User: The target is a heavy-metal-associated domain-containing protein from a Flavobacteriales bacterium, and the binder is a 93-residue helical minibinder.
Target sequence: MKHLFLSLVLVGSLPALAQDDKKNASLDIHTTSVCGMCEETIESELIYEKGVKSVDLDLETSVIHVQYDPRKTDPDKVRLAVTRLGYGADGLPADPKAFADLPACCQKEGCGQPKEH
Starting binder sequence: GLIERIEEIIEIVEQIIEIVIIILETGPSKEVIEIIIETLERLREIVDEGIDFLRREHKNLPRKEALYVLQRLQENEDQLDSLLDIFEERRSQ

The predicted pose of the binder on its target:
Amino acid sequence: MKHLFLSLVLVGSLPALAQDDKKNASLDIHTTSVCGMCEETIESELIYEKGVKSVDLDLETSVIHVQYDPRKTDPDKVRLAVTRLGYGADGLPADPKAFADLPACCQKEGCGQPKEH
Amino acid sequence: GLIERIEEIIEIVEQIIEIVIIILETGPSKEVIEIIIETLERLREIVDEGIDFLRREHKNLPRKEALYVLQRLQENEDQLDSLLDIFEERRSQ
């Protein structure tokens, strides 16, 4: 409980300072992922790429919304990281070995896709 | 466990950062500035090593705890980079 209170106070103060535009840039990556399993994999793995600060995959549009530190990485490196996970990124093909290692449902076109979508 | 050891190191790093901020407010001599720059550079290496370790090993760690530790290390990284910029500017004056 003390940790939550301390974290809340620090977040209120530090995020304003830490969100200097020099340290934050946005990138939208169109991927081939369309299901919840693929979303969890991308979001839980891509966050560890150097310079990546946040990852949010929109399942409806198959767009990965990335916040990153442009002093530490760049859009091409982030796209390549997505392809190393086995997913396409803005027309870059997935790494074939990584794709083959995905669960079978993630290897299908429209993985886990609802019938109407 | 291993996450607890990393958290202990993070707490030490954060305490040193707090002390450095206090020293900055005192108007330190150029000799003190040099020592602090060296200290900040060593802390930056420790933080980088922690992030690299999580990058390699996070799948072997509890997911929520690894993400929490990563977030703290990333915040420390930003603070250290900012402090280095400040002290390097003071050194050149």
Where does the binder sit, and what holds it there?

Advisor: It covers a target helix bearing Ser44, Glu45, Ile47 and Tyr48, the neighbouring Lys50 to Lys53 stretch, and loops that include Leu14, Lys23, Arg71 and Lys72. Binder Leu54, His58, Leu67 and Leu70 gather around target Tyr48, while binder Asp78 and Asp81 pair with target lysines and Arg71. The structures are models and the rankings reflect predicted interface quality; no experiment backs either. Each variant is compared with the reference, the best design so far.

User: The first variant carries E25Q, L70I, D78N and S82A. How does it fare?

Advisor: It ranks worse, so the reference stays. In the reference, helix 3 supplies Leu70 against target Ile47 and Tyr48, Asp78 in a salt bridge with target Lys53, and Ser82 hydrogen-bonded to target Lys23; Glu25, on helix 1, has no steady contact. The variant is not placed confidently. D78N removes a charge that suits Lys53, which may contribute, but four substitutions came together.

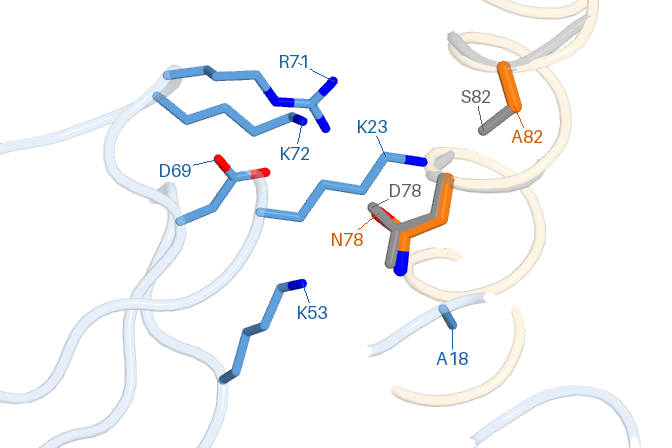
D78N and S82A near target Lys53 and Lys23, laid onto the earlier design's pose, with old side chains gray, new ones orange and target residues blue. Each close-up shows one of several predicted models, with close polar atoms joined by dashes; only those that persist from model to model count as bonds in the text.

User: What about D48E with A66S?

Advisor: This variant is predicted to be beneficial and becomes the reference. On helix 2, Asp48 has only a marginal contact with target Lys50, whereas Glu48 forms a salt bridge with target Lys72. On helix 3, Ala66 grazes target Tyr48, and Ser66 hydrogen-bonds to it. Both new side chains plausibly help, by added reach and added polarity. The pose also shifts, and Arg55 loses its salt bridge with target Glu49.

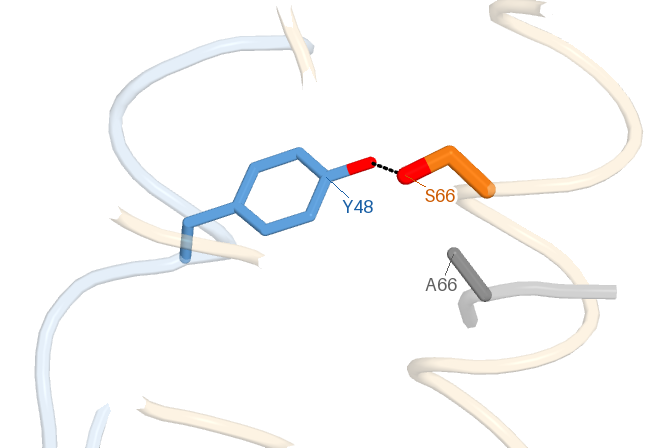
A66S beside target Tyr48.

User: Next come R55V and Q74D. What do they do?

Advisor: Predicted affinity decreases, and the reference is kept. Arg55, on helix 2, lies against target Tyr48; the smaller Val55 hardly reaches it. Gln74, on helix 3, hydrogen-bonds through its side chain to the backbone of target Ile47 and Val52, and Asp74 keeps only faint contacts with Val52 and Lys53. Lost contact at both positions is a likely reason, though binder Glu77 and Asp81 also lose contacts with target Lys72 as the pose moves.

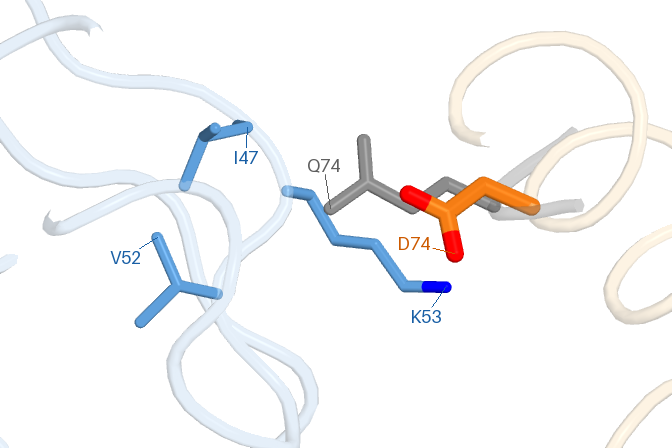
Q74D near target Ile47, Val52 and Lys53.

User: Now I21A, E48F, R55Y and E77Q together?

Advisor: The variant ranks far worse and is not carried forward. In the reference, Ile21 on helix 1 lightly meets target Leu14, Arg55 covers target Tyr48, and Glu48 and Glu77 both form salt bridges with target Lys72. No reliable pose shows what replaces these. Removing two negative charges facing a lysine probably hurts, but the four effects can't be separated.

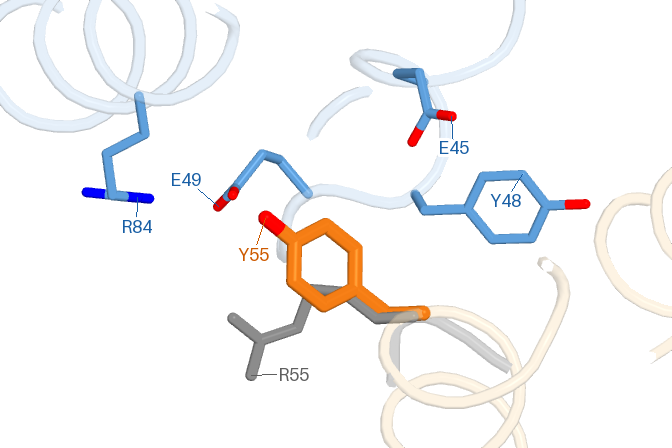
R55Y near target Tyr48 and Glu49, laid onto the earlier design's pose.

User: How do K59P and R63E change things?

Advisor: They are predicted to be neutral, and the reference remains. Lys59, in the loop before helix 3, loses its salt bridge with target Glu45 when it becomes proline. Arg63, at the start of helix 3, pairs with target Glu40, and Glu63 puts like charge there instead. On contacts alone a loss would be expected, so they don't explain the result; these two salt bridges may simply count for little.

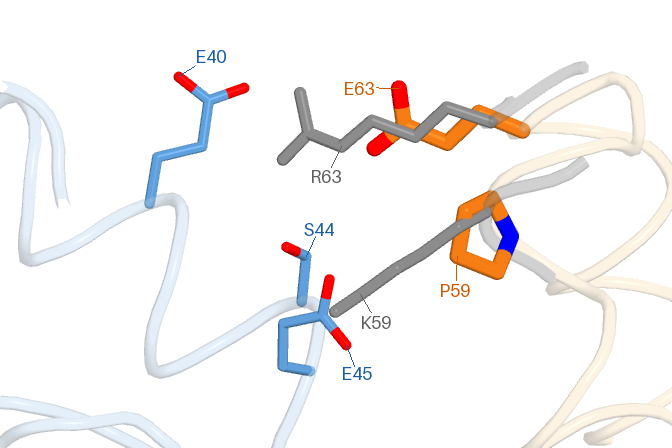
R63E and K59P near target Glu40 and Glu45.

User: And E18I with E77R?

Advisor: This is expected to be a much weaker binder, so the reference holds. Glu18, on helix 1, only brushes target Leu10. Glu77, on helix 3, lies along target Lys72 and forms a salt bridge with it. The modelled complex is uncertain, but an arginine facing that lysine would swap attraction for repulsion, a plausible reason for the drop. E18I was not tested apart from it.

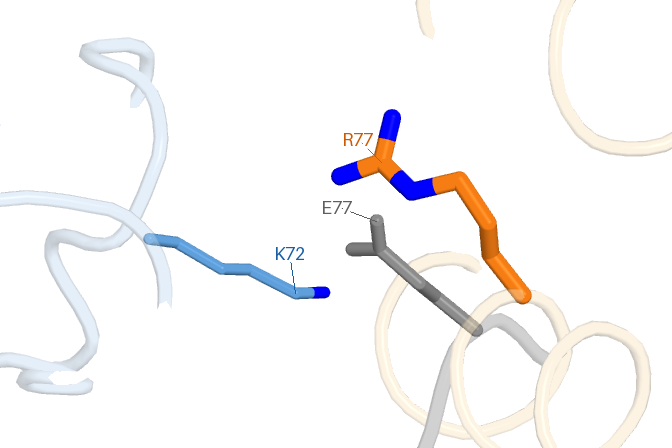
E77R facing target Lys72.

User: What happens with R55M and D81L?

Advisor: Predicted affinity falls sharply, and the reference is unchanged. Arg55 covers target Tyr48, and Asp81, on helix 3, has a salt bridge with target Lys72 despite like charge from target Asp69 nearby. The prediction gives no dependable placement for Met55 or Leu81. Leucine can't replace the lost charge pairing, which may matter, but neither substitution is isolated.

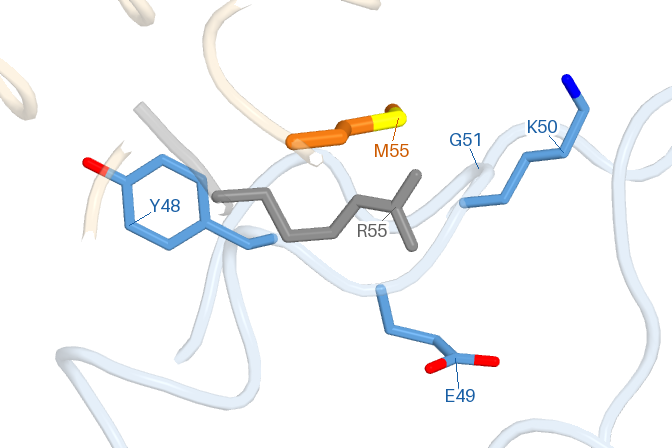
R55M near target Tyr48 and Lys50.

User: Then K59R, R63P, L70M and S82A?

Advisor: The variant ranks worse, and the reference stays. Arg59 preserves the salt bridge with target Glu45, so that swap looks harmless. Pro63 loses the contact with target Glu40. Met70 still meets target Tyr48 but no longer Ile47, while Leu67 moves from Tyr48 to Ile47. Ala82 gives up the hydrogen bond to target Lys23 and rests against target Ala18. Weaker cover of Tyr48 is one possible reason among several.

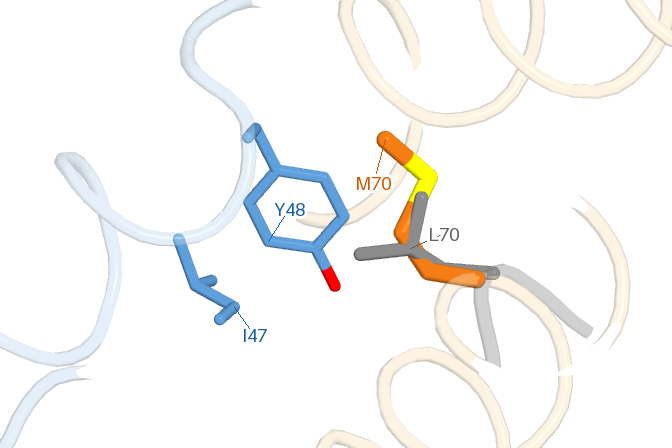
L70M near target Ile47 and Tyr48.

User: How about R55P and D85W?

Advisor: They are predicted to be strongly deleterious together, and the reference is kept. Arg55 sits mid-interface on helix 2 against target Tyr48; Asp85, further along helix 3, forms a salt bridge with target Arg71. The variant has no trustworthy pose. Proline fits poorly inside a helix, and tryptophan lacks the charge that suits Arg71, so either could be to blame.

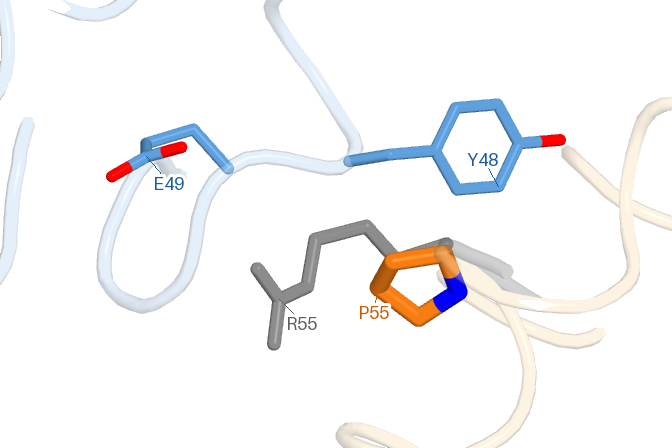
R55P near target Tyr48 and Glu49.

User: I21G, H58T, E77D and D78E keep the acids at 77 and 78. What is the result?

Advisor: The variant ranks far worse, leaving the reference in place. His58, in the loop before helix 3, lies against target Tyr48 and hydrogen-bonds to target Glu45; threonine is smaller and not aromatic. Glu77 and Asp78 pair with target Lys72 and Lys53, and exchanging their lengths keeps the charge but alters the reach. Ile21 also shrinks to glycine. With the pose uncertain, the cause can't be assigned.

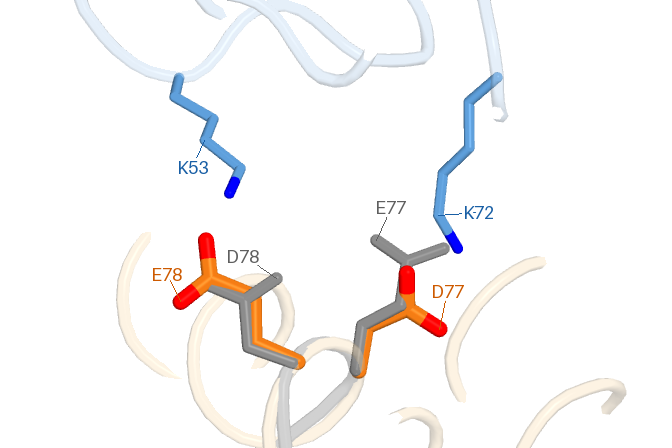
D78E and E77D near target Lys53 and Lys72, laid onto the earlier design's pose.

User: What do L67S and I86A do?

Advisor: Predicted affinity decreases greatly, and the reference stands. Leu67, on helix 3, sits against target Tyr48, while Ile86, later on that helix, has no steady target contact. The variant isn't confidently docked. Serine is small and polar where leucine gave the tyrosine a greasy partner, which probably matters, though I86A may contribute too.

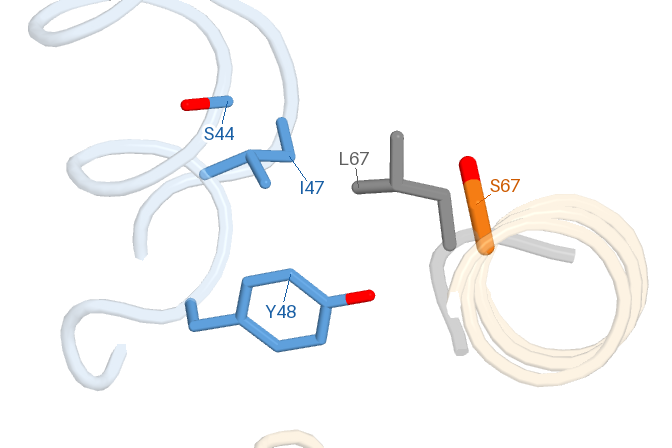
L67S near target Ile47 and Tyr48.

User: And L70E with D78E?

Advisor: The pair is expected to make a much weaker binder, and it is dropped. Leu70 rests on target Ile47 and Tyr48, and Asp78 pairs with target Lys53. No clear binding pose remains. A charged glutamate in place of leucine against Ile47 is a likely fault; D78E at least retains the negative charge, but its share is unknown.

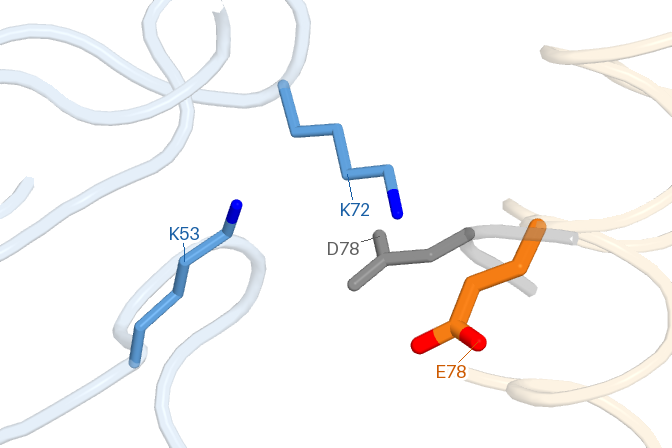
D78E near target Lys53 and Lys72.

User: Does I21W with H58F do anything?

Advisor: It ranks worse, so the reference carries on. Trp21 replaces an isoleucine that only skims target Leu14, and Phe58 replaces a histidine that both stacks up against target Tyr48 and hydrogen-bonds to target Glu45. Phenylalanine stays aromatic but can't make that hydrogen bond, a possible reason. The bulk of Trp21 could equally be the problem, and the model settles on no firm pose.

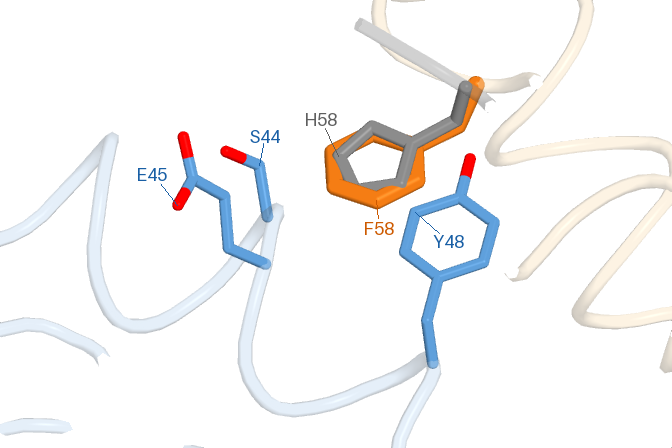
H58F near target Glu45 and Tyr48.

User: Next, E25Q, R55I, V69A and Q74N?

Advisor: This variant ranks better and is the new reference. Ile55 meets target Tyr48 and Lys50, where Arg55 met only Tyr48. Asn74 lies against target Lys53, and its backbone hydrogen-bonds to that residue, replacing the side-chain bonds of Gln74 to the backbone of Ile47 and Val52. Positions 25 and 69 touch nothing steadily before or after. The pose shifts: Asp52 gains a salt bridge with target Lys50, and Arg63 a hydrogen bond to target Ser44, while His58 loses its bond to Glu45. The broader contact of Ile55 may help, but no single substitution is isolated.

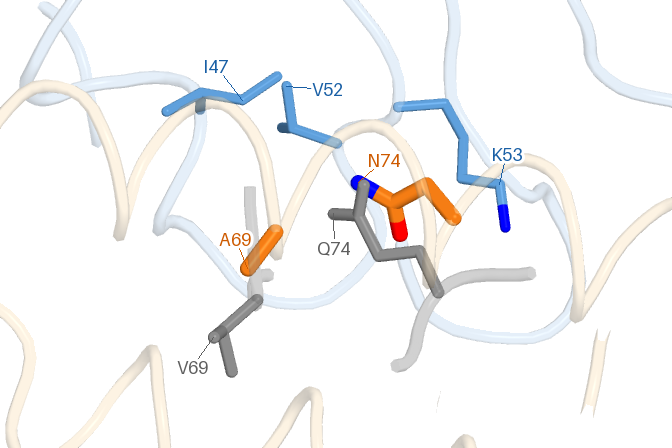
Q74N and V69A near target Ile47, Val52 and Lys53.

User: What about S66V and E89G?

Advisor: They are predicted to be strongly deleterious, and the reference is retained. Ser66 hydrogen-bonds to target Tyr48; Val66 touches the same tyrosine but can't make that side-chain bond. Nearby, Leu67 loses its backbone hydrogen bond to Tyr48, and Leu70 its contact with target Ile47. Glu89, near the end of helix 3, has no steady contact either way, so S66V is the likelier cause.

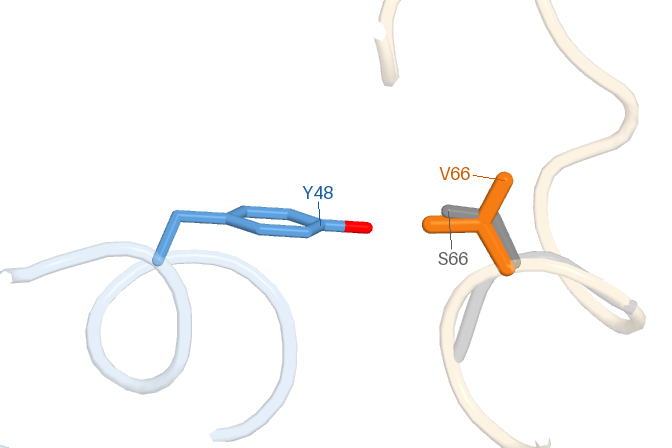
S66V beside target Tyr48, with the old binder laid onto the new pose.

User: L70I and S82A return, this time as a pair. How do they do?

Advisor: The pair is predicted to be beneficial and becomes the reference. Ile70 keeps Leu70's contacts with target Ile47 and Tyr48. Ser82 has only a slight contact with target Asp21 in this pose, so alanine gives up little. Elsewhere, Glu48 regains its salt bridge with target Lys72 and Ser66 adds a backbone hydrogen bond to Tyr48, though Leu67 loses its contact with Tyr48's side. The gain may come from this resettling more than from the new side chains themselves.

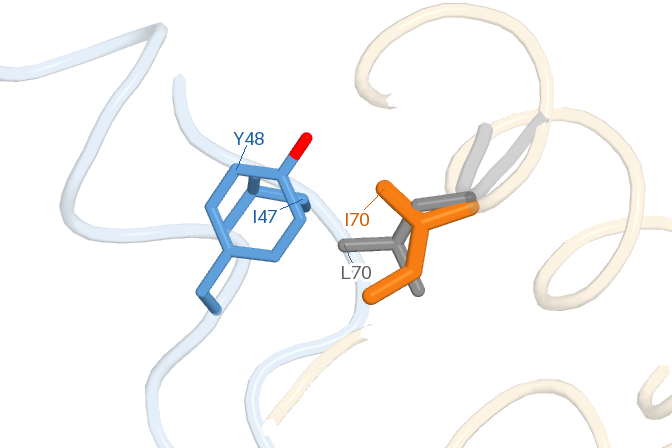
L70I against target Ile47 and Tyr48, with the old binder laid onto the new pose.

User: And D52N with D85E?

Advisor: Predicted affinity is about the same, so the reference stays. Asn52, on helix 2, loses the salt bridge with target Lys50. Glu85, on helix 3, no longer sits close to target Asp20, whose like charge faced Asp85. One loss and one relief may roughly cancel.

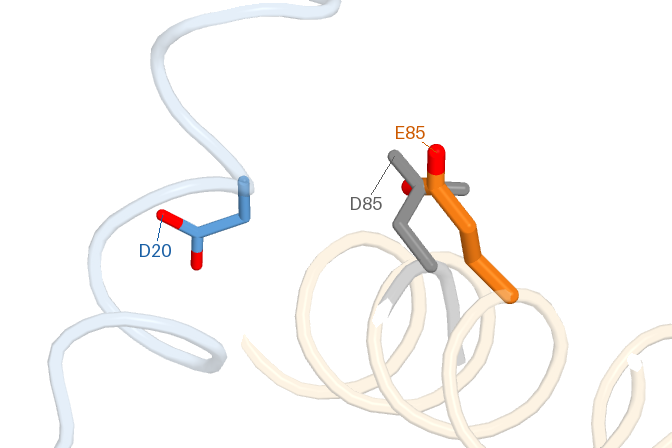
D85E near target Asp20.

User: The last variant has H58I, L67I, N74R and A82L. What is its outcome?

Advisor: It ranks far worse, and the reference is final. His58 rests on target Tyr48, Leu67 touches target Ser44 and bonds to Tyr48 through its backbone, and Asn74 lies against target Lys53; Ala82 touches nothing steadily. The variant's pose is unreliable. Arg74 would bring positive charge towards Lys53, a plausible fault, but four substitutions are mixed.

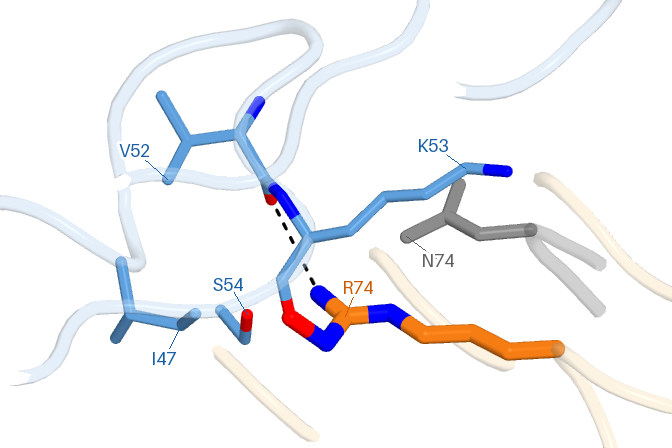
N74R near target Val52 and Lys53.

User: Which design ends up best?

Advisor: The reference from the L70I and S82A pair, which also carries D48E, A66S, E25Q, R55I, V69A and Q74N. It ranks far better than the start.
Final binder sequence: GLIERIEEIIEIVEQIIEIVIIILQTGPSKEVIEIIIETLERLREIVEEGIDFLIREHKNLPRKESLYAIQRLNENEDQLDALLDIFEERRSQ

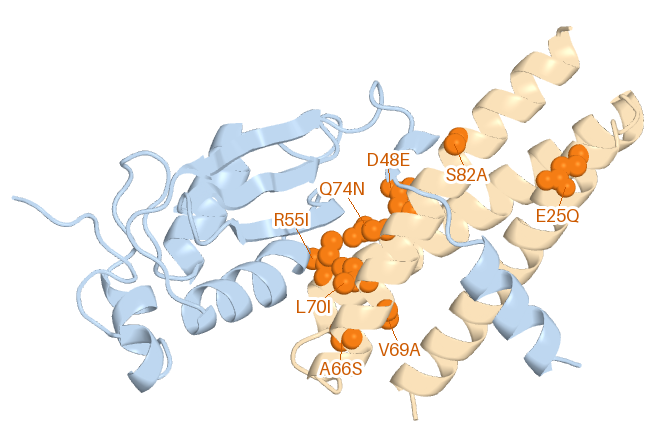
The whole final complex, with the target pale blue, the binder pale orange and the side chains that differ from the start as orange spheres.

User: So what does this target want from a binder?

Advisor: The predictions favor a snug, mostly apolar patch around target Tyr48 and Ile47, ringed by acids facing the target's lysines.

At 70, leucine or isoleucine serves; methionine and glutamate appear only in losing variants. Leu67 should probably stay, since serine and isoleucine both sit in variants that fall far. Position 55 is fussy: isoleucine appears in a winning variant, while valine, methionine, tyrosine and proline appear in losing ones, so being apolar is not enough. Keep His58, as threonine, phenylalanine and isoleucine all come with losses. Position 66 favors small, polar serine over valine.

For charge, keep Glu48, Glu77, Asp78 and Asp81 towards target Lys53 and Lys72. Every variant that alters Glu77, Asp78 or Asp81 ranks lower, even when the charge is kept, though always alongside other substitutions. At 74, asparagine suits the site; avoid arginine and probably aspartate.

Some places look forgiving: K59P with R63E, and D52N with D85E, change little, and alanine is accepted at 82. Most substitutions came in groups, so these are leanings to test one at a time.